Designing a minibinder against a bacterial CheW-like domain

The target is a bacterial CheW-like domain-containing protein. Its site combines a hydrophobic surface of strands and short helices with a rim of charged and polar residues. The 91-residue binder meets it mainly through helix 4, helped by helices 1 and 3.

Target: MSNNHDASYTMSLLTTTTGFVDVYVIDADQQLPWLIPQNLVLAALSAESGIQEIEWRDNNLPVLNLVSAQIAKPVALVIESLNGQRFALLTEKMPDSQRVRISSLHDEDQQPANDPFVFQVVKMQEQSYQVPDFEKINQHLASLAS

Starting binder: PVEFYRELLDNEDLSPEELREMIRQLIQELEELGFDEDEFEREFLEEIEEAAEETDDEAELRRIVRRLIIYLLLLLAEERGRQHSGGGESQ

Predicted structure:
């Protein structure tokens, strides 16, 4: 893998891409926080509470709302899933970022409480997080755009 | 590939052996992306595969599949970010 004569440079590249990921931890109203890979987030936009669509680069993107209360300055995160489909996630603030060793994410005995947009609950150390089901989210939002 | 496994898992009629086959395929996918480069992750994947061989509990096997799908998602998202910033290719 690494070459000794450029170990510092090569080490930085390999460490960044193997076994670790940068994620956003996104607060969700009355739910466990969501984990979303940072690299799937294309933009963060100022938004108004209650919007159903938001414009980004000449396209209207559907909005999935994680906040149910009126928030003074919500943020819309533009997310592109791995298949290229885009939506905006309405959150109460710009989320915190952290770097995670992927193998540190374990199963949680508790299942998501009937949230159709959550793929699975995971545990990291002493905290639990929700991993979104991007396929279900995209299907739902596409059905509303009629 | 994440959607492929995600959609396969929607089939409620998968047998324990079919779920174990998905686990083996997912582990191979992770290894092709370098997840087992570190000895810790290599042993971790071996333990997962062994646990899957020791149970016929569908719910347990499905939890293992979902966890491996999450690992695959995270690795592919990180790789996509590297390609967009370092590789020069665009969509």
């Amino acid at each position: 893998m690494s070459n000794n004569h450029d170990a510092s440079y090569t080490m930085s590249l390999l460490t960044t891409t193997t076994g670790f990921v940068d994620v956003y931890v996104i607060d969700a109203d009355q739910q466990l926080p969501w984990l979303i890979p940072q690299n799937l987030v294309l933009a963060a936009l100022s938004a108004e509470s209650g919007i159903q669509e938001i414009e980004w680069r000449d396209n209207n993107l559907p909005v999935l709302n994680l906040v149910s209360a009126q928030i003074a300055k919500p943020v819309a995160l533009v997310i592109e899933s791995l298949n290229g489909q885009r939506f905006a996630l309405l959150t109460e603030k710009m989320p915190d970022s952290q770097r995670v060793r992927i193998s540190s994410l374990h199963d949680e005995d508790q299942q998501p409480a009937n949230d159709p947009f959550v793929f699975q609950v995971v545990k990291m150390q002493e905290q639990s997080y929700q991993v979104p089901d991007f396929e279900k989210i995209n299907q739902h939002l596409a059905s509303l755009a009629s | 590939p994440v959607e492929f496994y995600r959609e396969l898992l929607d089939n409620e009629d998968l047998s324990p052996e079919e779920l174990r086959e998905m686990i083996r395929q997912l582990i191979q996918e992770l290894e092709e992306l370098g997840f087992d480069e570190d000895e810790f992750e290599r042993e971790f994947l071996e333990e997962i595969e062994e646990a899957a061989e020791e149970t016929d509990d569908e719910a347990e096997l499905r939890r293992i599949v979902r966890r491996l799908i999450i690992y695959l998602l995270l690795l592919l998202a990180e790789e996509r970010g590297r390609q967009h910033s370092g590789g020069g290719e665009s969509q």

Every structure here, and every gain, loss or tie, is computed rather than measured. Each trial modifies the best design so far, called the template, and is compared with it.

Q: What does E7Q+L74I do?

A: It is expected to reduce affinity, so the template stays. Q7 replaces a like-charge pairing with target E135 by a hydrogen bond, but I74 loses target P37 while keeping V21 and I102. Poorer hydrophobic filling may outweigh the relief of repulsion.

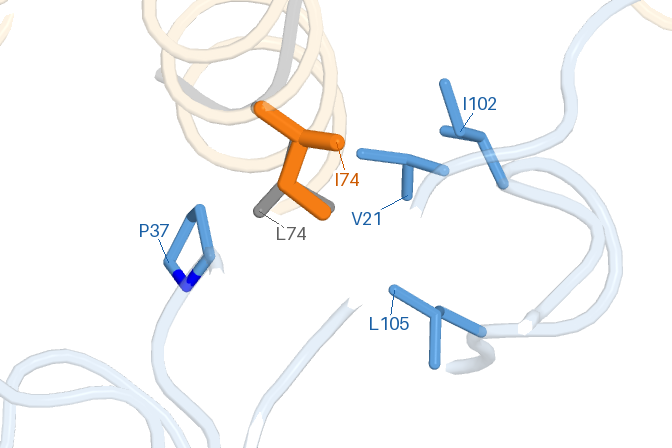
L74I beside target V21, P37, I102 and L105, with the old side chain gray, the new one orange and the target blue. Throughout, dashed lines are the polar contacts of just the one model drawn; some don't hold up in repeat predictions, and the text doesn't count them.

Q: How does Y71F+L73E fare?

A: Predicted affinity is about unchanged, and neither substitution is kept. F71 cannot hydrogen-bond to the backbone of target L105, but its ring rests against I102 and S103. E73 leaves target L82 and still meets F134.

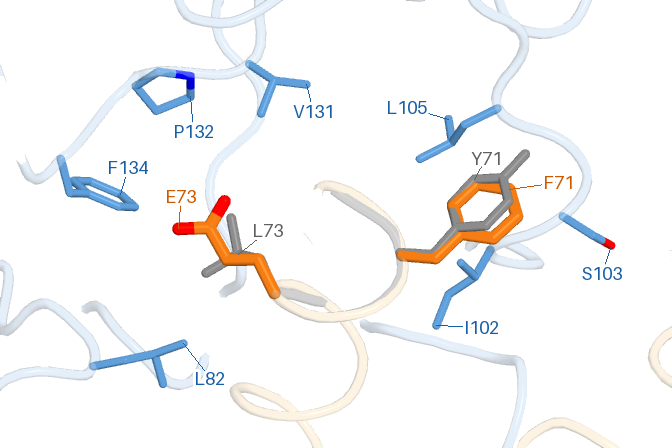
Y71F+L73E with target L82, I102, S103, L105 and F134.

Q: And L75A+R80K?

A: The model finds binding about as likely, and the template stands. A75 largely withdraws from target I102. K80 keeps the salt bridge to target E80 but loses arginine's backbone hydrogen bonds, so the charge may be what matters most.

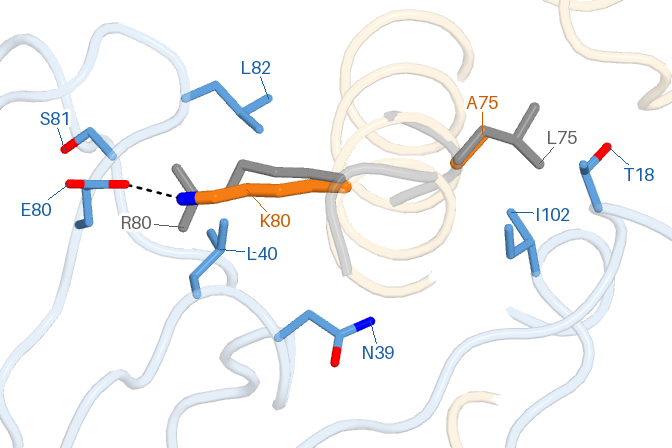
L75A+R80K with target E80, S81, L82 and I102.

Q: What follows from F44S+L76W?

A: No real change in affinity is expected, so both are dropped. S44 gives up most contact with target S103, while W76 lies against target L82 as leucine did. The larger ring finds no new partner.

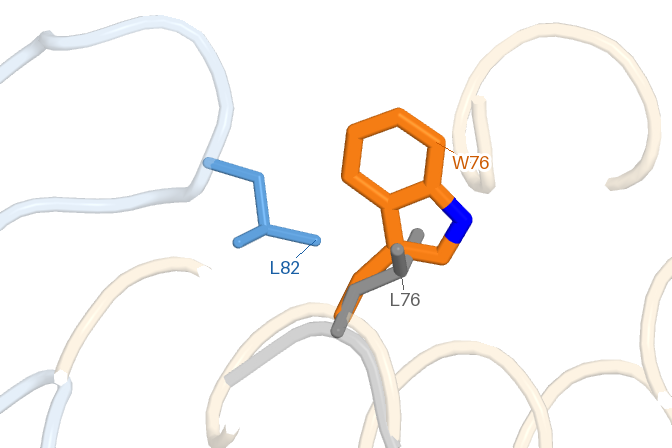
L76W beside target L82.

Q: What about E7R+F40K+L73E+L74F?

A: This is expected to be a stronger binder and becomes the template. F74 reaches target V23, L35, L105 and V131 as well as V21 and P37, apparently filling the hydrophobic pocket more fully. R7 turns repulsion from target E135 into a salt bridge. K40 stays against target R101, and E73 keeps target L82 but loses F134. The pocket and the charge pair are plausible causes, though neither is isolated.

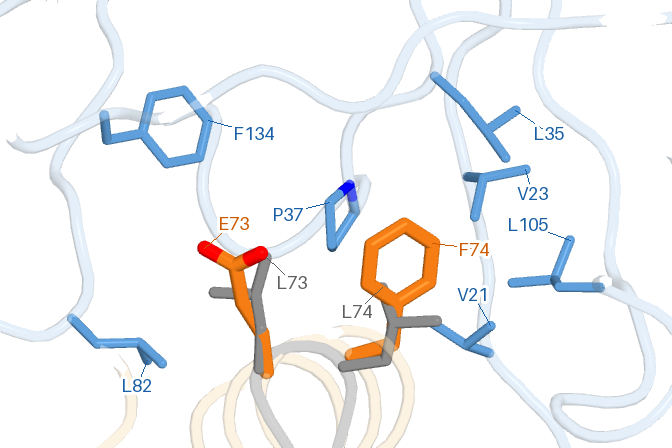
L73E+L74F with target V21, V23, L35, P37, L82, L105 and F134.

Q: Where does E41G+L75A lead?

A: It is expected to enhance affinity, and both substitutions are carried forward. Glycine at 41 surrenders a salt bridge to target R101 and a hydrogen bond to S103, and A75 retreats from target I102. Binder F35 gains contact with target S103, but the contacts do not readily explain the improvement.

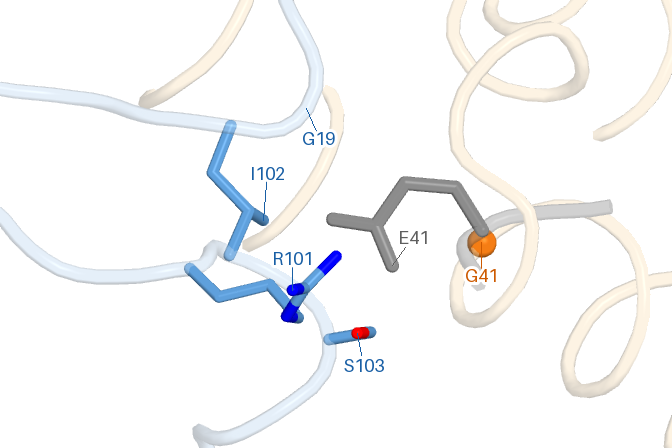
E41G with target G19, R101, I102 and S103.

Q: What happens with Y71Q+L76Y?

A: By the model it is less likely to bind, and it is set aside. Q71 hydrogen-bonds to the target backbone at I102, S103 and L105, yet loses the ring's packing against the latter two. Y76 simply retains target L82. Since phenylalanine was tolerated at 71 earlier, the ring may matter more than hydrogen bonding.

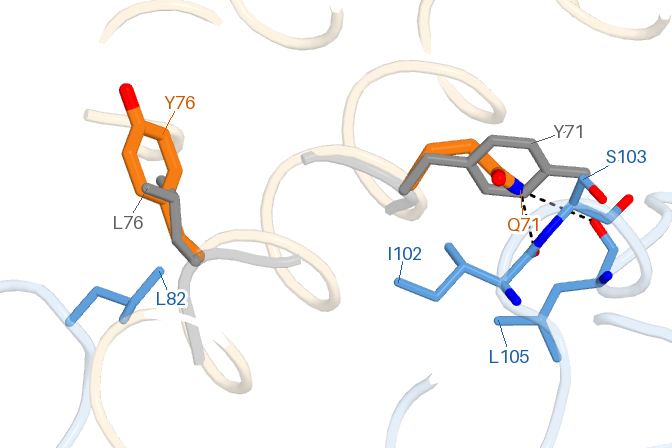
Y71Q+L76Y with target L82, I102, S103 and L105.

Q: How does R6K+E49L+Y71M+E78D compare?

A: A weaker binder is expected, so the template stays. The shorter D78 loses the salt bridge to target R99 and hydrogen bonds to N39 and the D22 backbone. M71 loses its backbone hydrogen bonds and target L105. K6 takes over target E135 from binder R7, and position 49 remains outside the interface. The losses at 71 and 78 are both plausible causes.

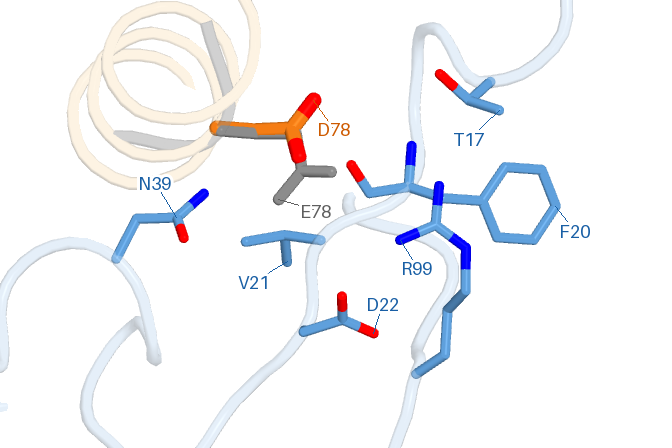
E78D with target V21, D22, N39 and R99.

Q: What comes of D13N+E60V+R82A+E89L?

A: Expected affinity stays level, and none is kept. Positions 13 and 60 have no lasting target contact, A82 loses a faint one with target T18, and L89 only grazes target V41, L42 and A43. Such peripheral changes probably have little to act on.

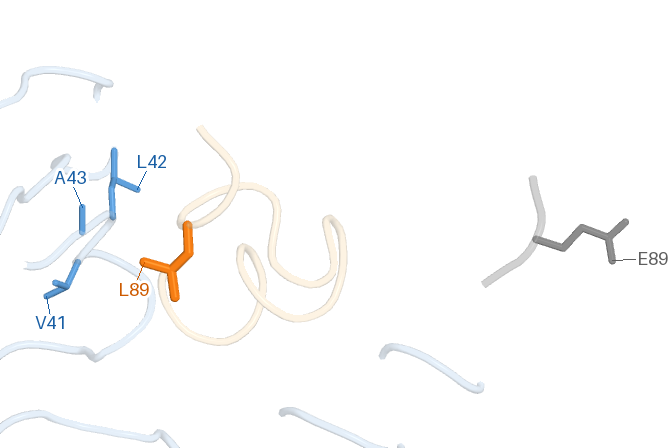
E89L near target V41, L42 and A43, with the old binder laid onto the new pose.

Q: And R63P+I69L+A77Q+R80Y?

A: This is expected to be a far weaker binder and is discarded. Y80 trades the salt bridge to target E80 and several backbone hydrogen bonds for packing and a side-chain hydrogen bond. Q77 puts polar bulk against target P37, L40 and L82, while L69 keeps target F119. P63 hardly meets the target, but proline could disturb helix 4. The blame cannot be apportioned.

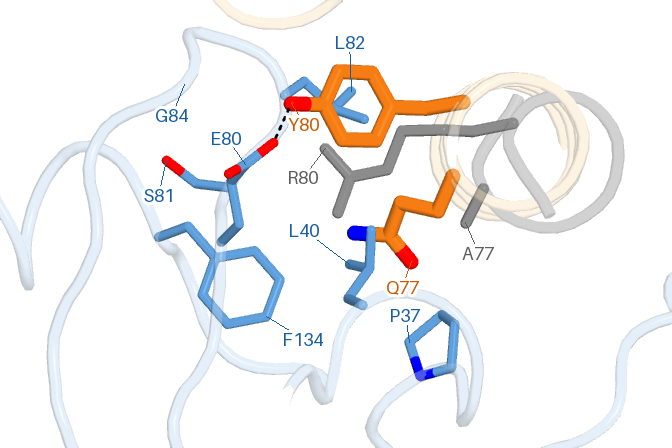
A77Q+R80Y with target P37, L40, E80, S81 and L82.

Q: What does R6K+I70V do?

A: Binding is about equally likely by the model, and the template remains. V70 preserves the contacts with target F119, Q120 and V131. K6 gains a salt bridge to target E135 as binder R7 loses its own, which looks like an even exchange.

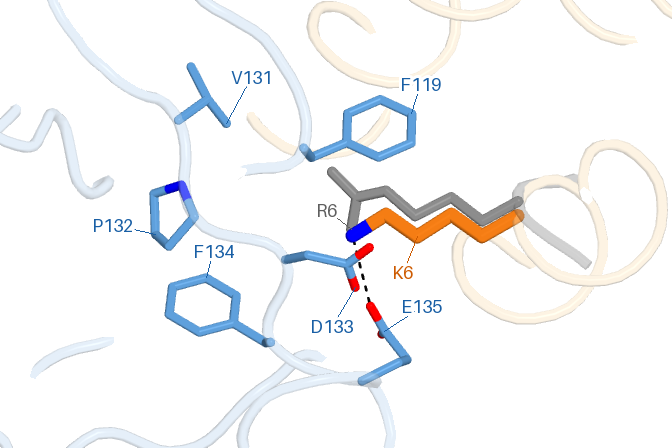
R6K with target F119, D133 and E135.

Q: How does E37K+E73K+G81S+E89G fare?

A: It is expected to reduce affinity and is not adopted. K73 keeps target L82 and adds a hydrogen bond to the P132 backbone, S81 bonds to target N39, and positions 37 and 89 stay clear of the target. Binder D10 loses its salt bridge to target K136, but with gains elsewhere the contacts give no clear explanation.

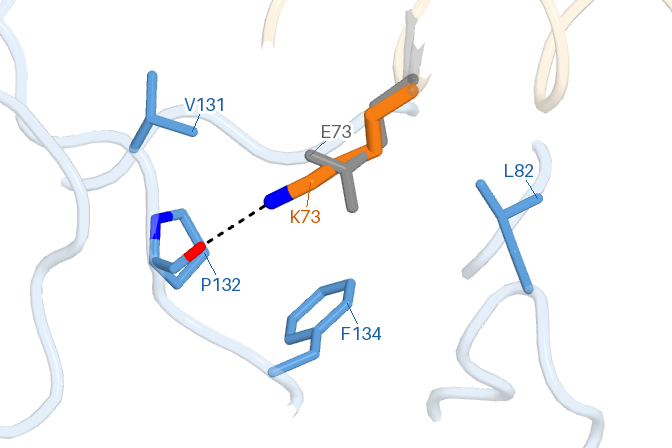
E73K with target L82, V131, P132 and F134.

Q: What about R6I+Y71R+R80Y+Q91N?

A: The model makes binding much less likely, so the template holds. I6 keeps target F119 but loses D133. R71 gains a salt bridge to target D107 while shedding packing against S103 and L105, and neighboring binder R67 loses hydrogen bonds. Y80 again forfeits the salt bridge to target E80, and N91 has no partner. Losing both the ring at 71 and the charge at 80 may be costly.

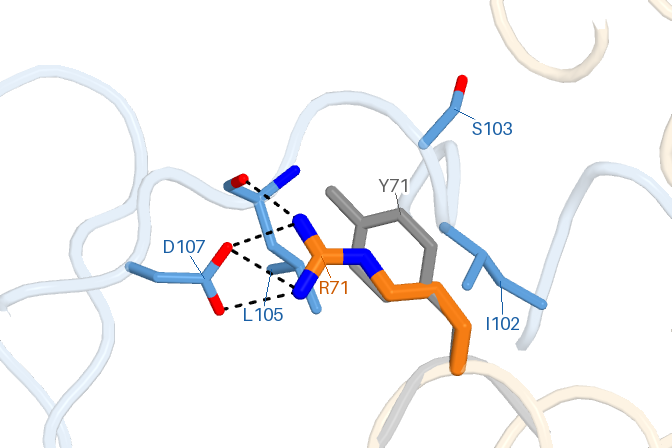
Y71R with target I102, S103, L105 and D107.

Q: What follows from R6K+S85A?

A: Predicted affinity is essentially the same, and neither is retained. K6 stays against target F119 and pairs with D133 and E135, again at the expense of binder R7. With position 85 off the interface, this suggests lysine and arginine serve similarly at 6.

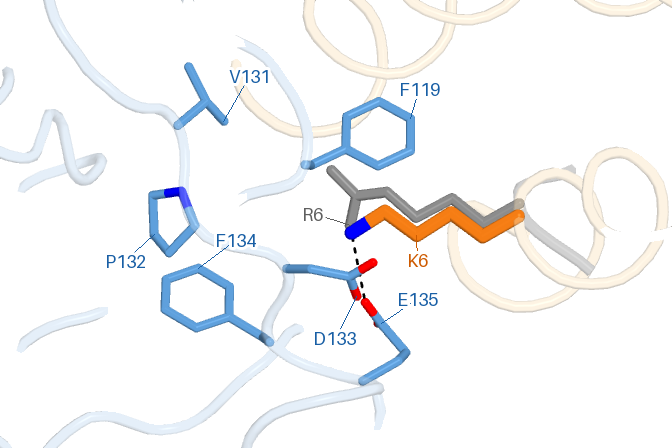
R6K beside target F119, D133 and E135.

Q: Where does R66F+L76R lead?

A: It is expected to reduce affinity sharply and is rejected. F66 still meets target F119 but cannot hydrogen-bond to Q120. R76 places a charge beside hydrophobic target L82, where the other residues tried were uncharged. Binder D10 also loses target K136. Either substitution could be responsible.

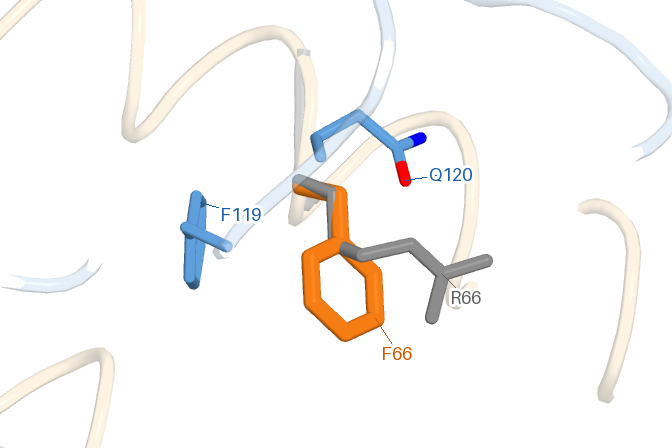
R66F with target F119 and Q120.

Q: How does E3D+L33I compare?

A: It is expected to bind about as strongly, and the template is unchanged. D3 hydrogen-bonds to target N83 but sits near acidic D133 and E135, effects that may cancel. I33 loses only a marginal contact with target T18.

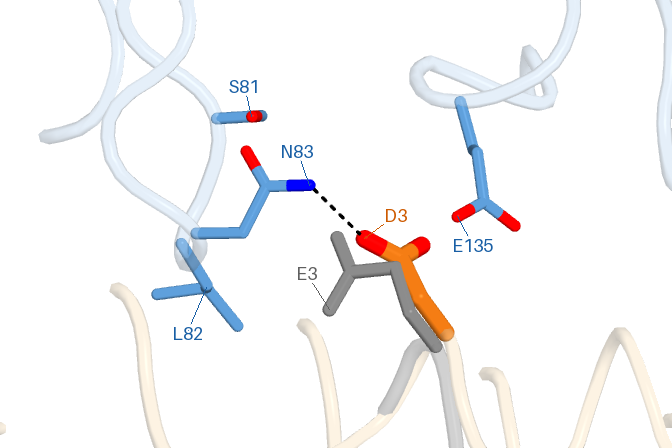
E3D with target S81, L82, N83 and E135.

Q: What happens with R67E+E73R+A77M+R82A?

A: It is far less likely to bind, by the model, and is dropped. The complex cannot be placed reliably, so the new contacts are unknown. E67 reverses a charge that paired with target D107, and M77 may crowd target P37 and L40 where alanine fitted. R73 reverses the charge beside target L82, while A82 was tolerated before.

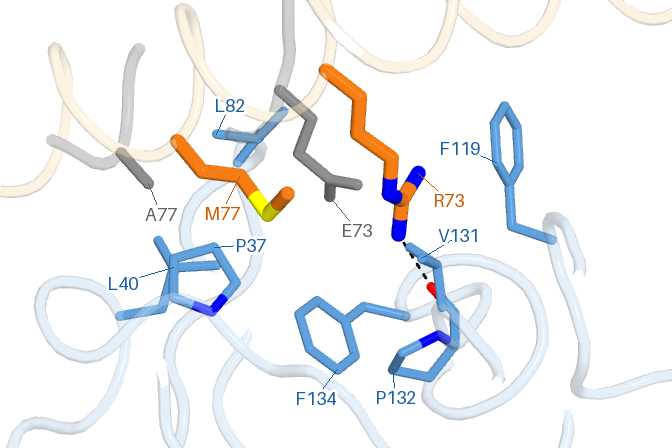
E73R+A77M with target P37, L40, L82 and F134.

The best design carries E7R+F40K+E41G+L73E+L74F+L75A. It is expected to be a much stronger binder than the start, and its interface is predicted with confidence.

Final binder: PVEFYRRLLDNEDLSPEELREMIRQLIQELEELGFDEDEKGREFLEEIEEAAEETDDEAELRRIVRRLIIYLEFALAEERGRQHSGGGESQ

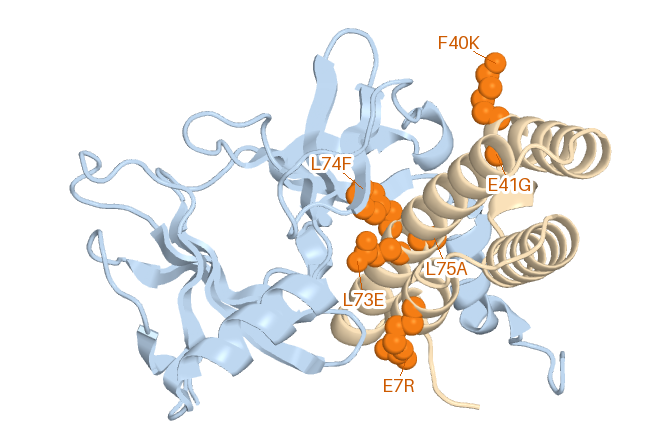
The final complex, with the target pale blue, the binder pale orange and side chains that differ from the start as orange spheres.

What the predictions favor is a hydrophobic center on helix 4. Binder position 74 suits phenylalanine, filling the pocket around target V21, V23, L35 and P37. Position 71 favors an aromatic ring against target I102, positions 69 and 70 aliphatic side chains against target F119, and position 77 a small residue beside target P37 and L40.

Around that center, they favor matched charges: basic residues at binder 6 and 7 near target D133 and E135, at 67 for target D107 and at 80 for target E80, with binder E78 reaching target R99 and binder R66 hydrogen-bonding to target Q120. Binder positions 41 and 75 can be small.

Since substitutions came in groups, the warnings are tentative. The predictions argue against removing the ring at 71, shortening E78, enlarging A77, replacing the arginines at 66, 67 or 80 with aromatic or acidic residues, putting a charge at 76, and introducing proline into helix 4.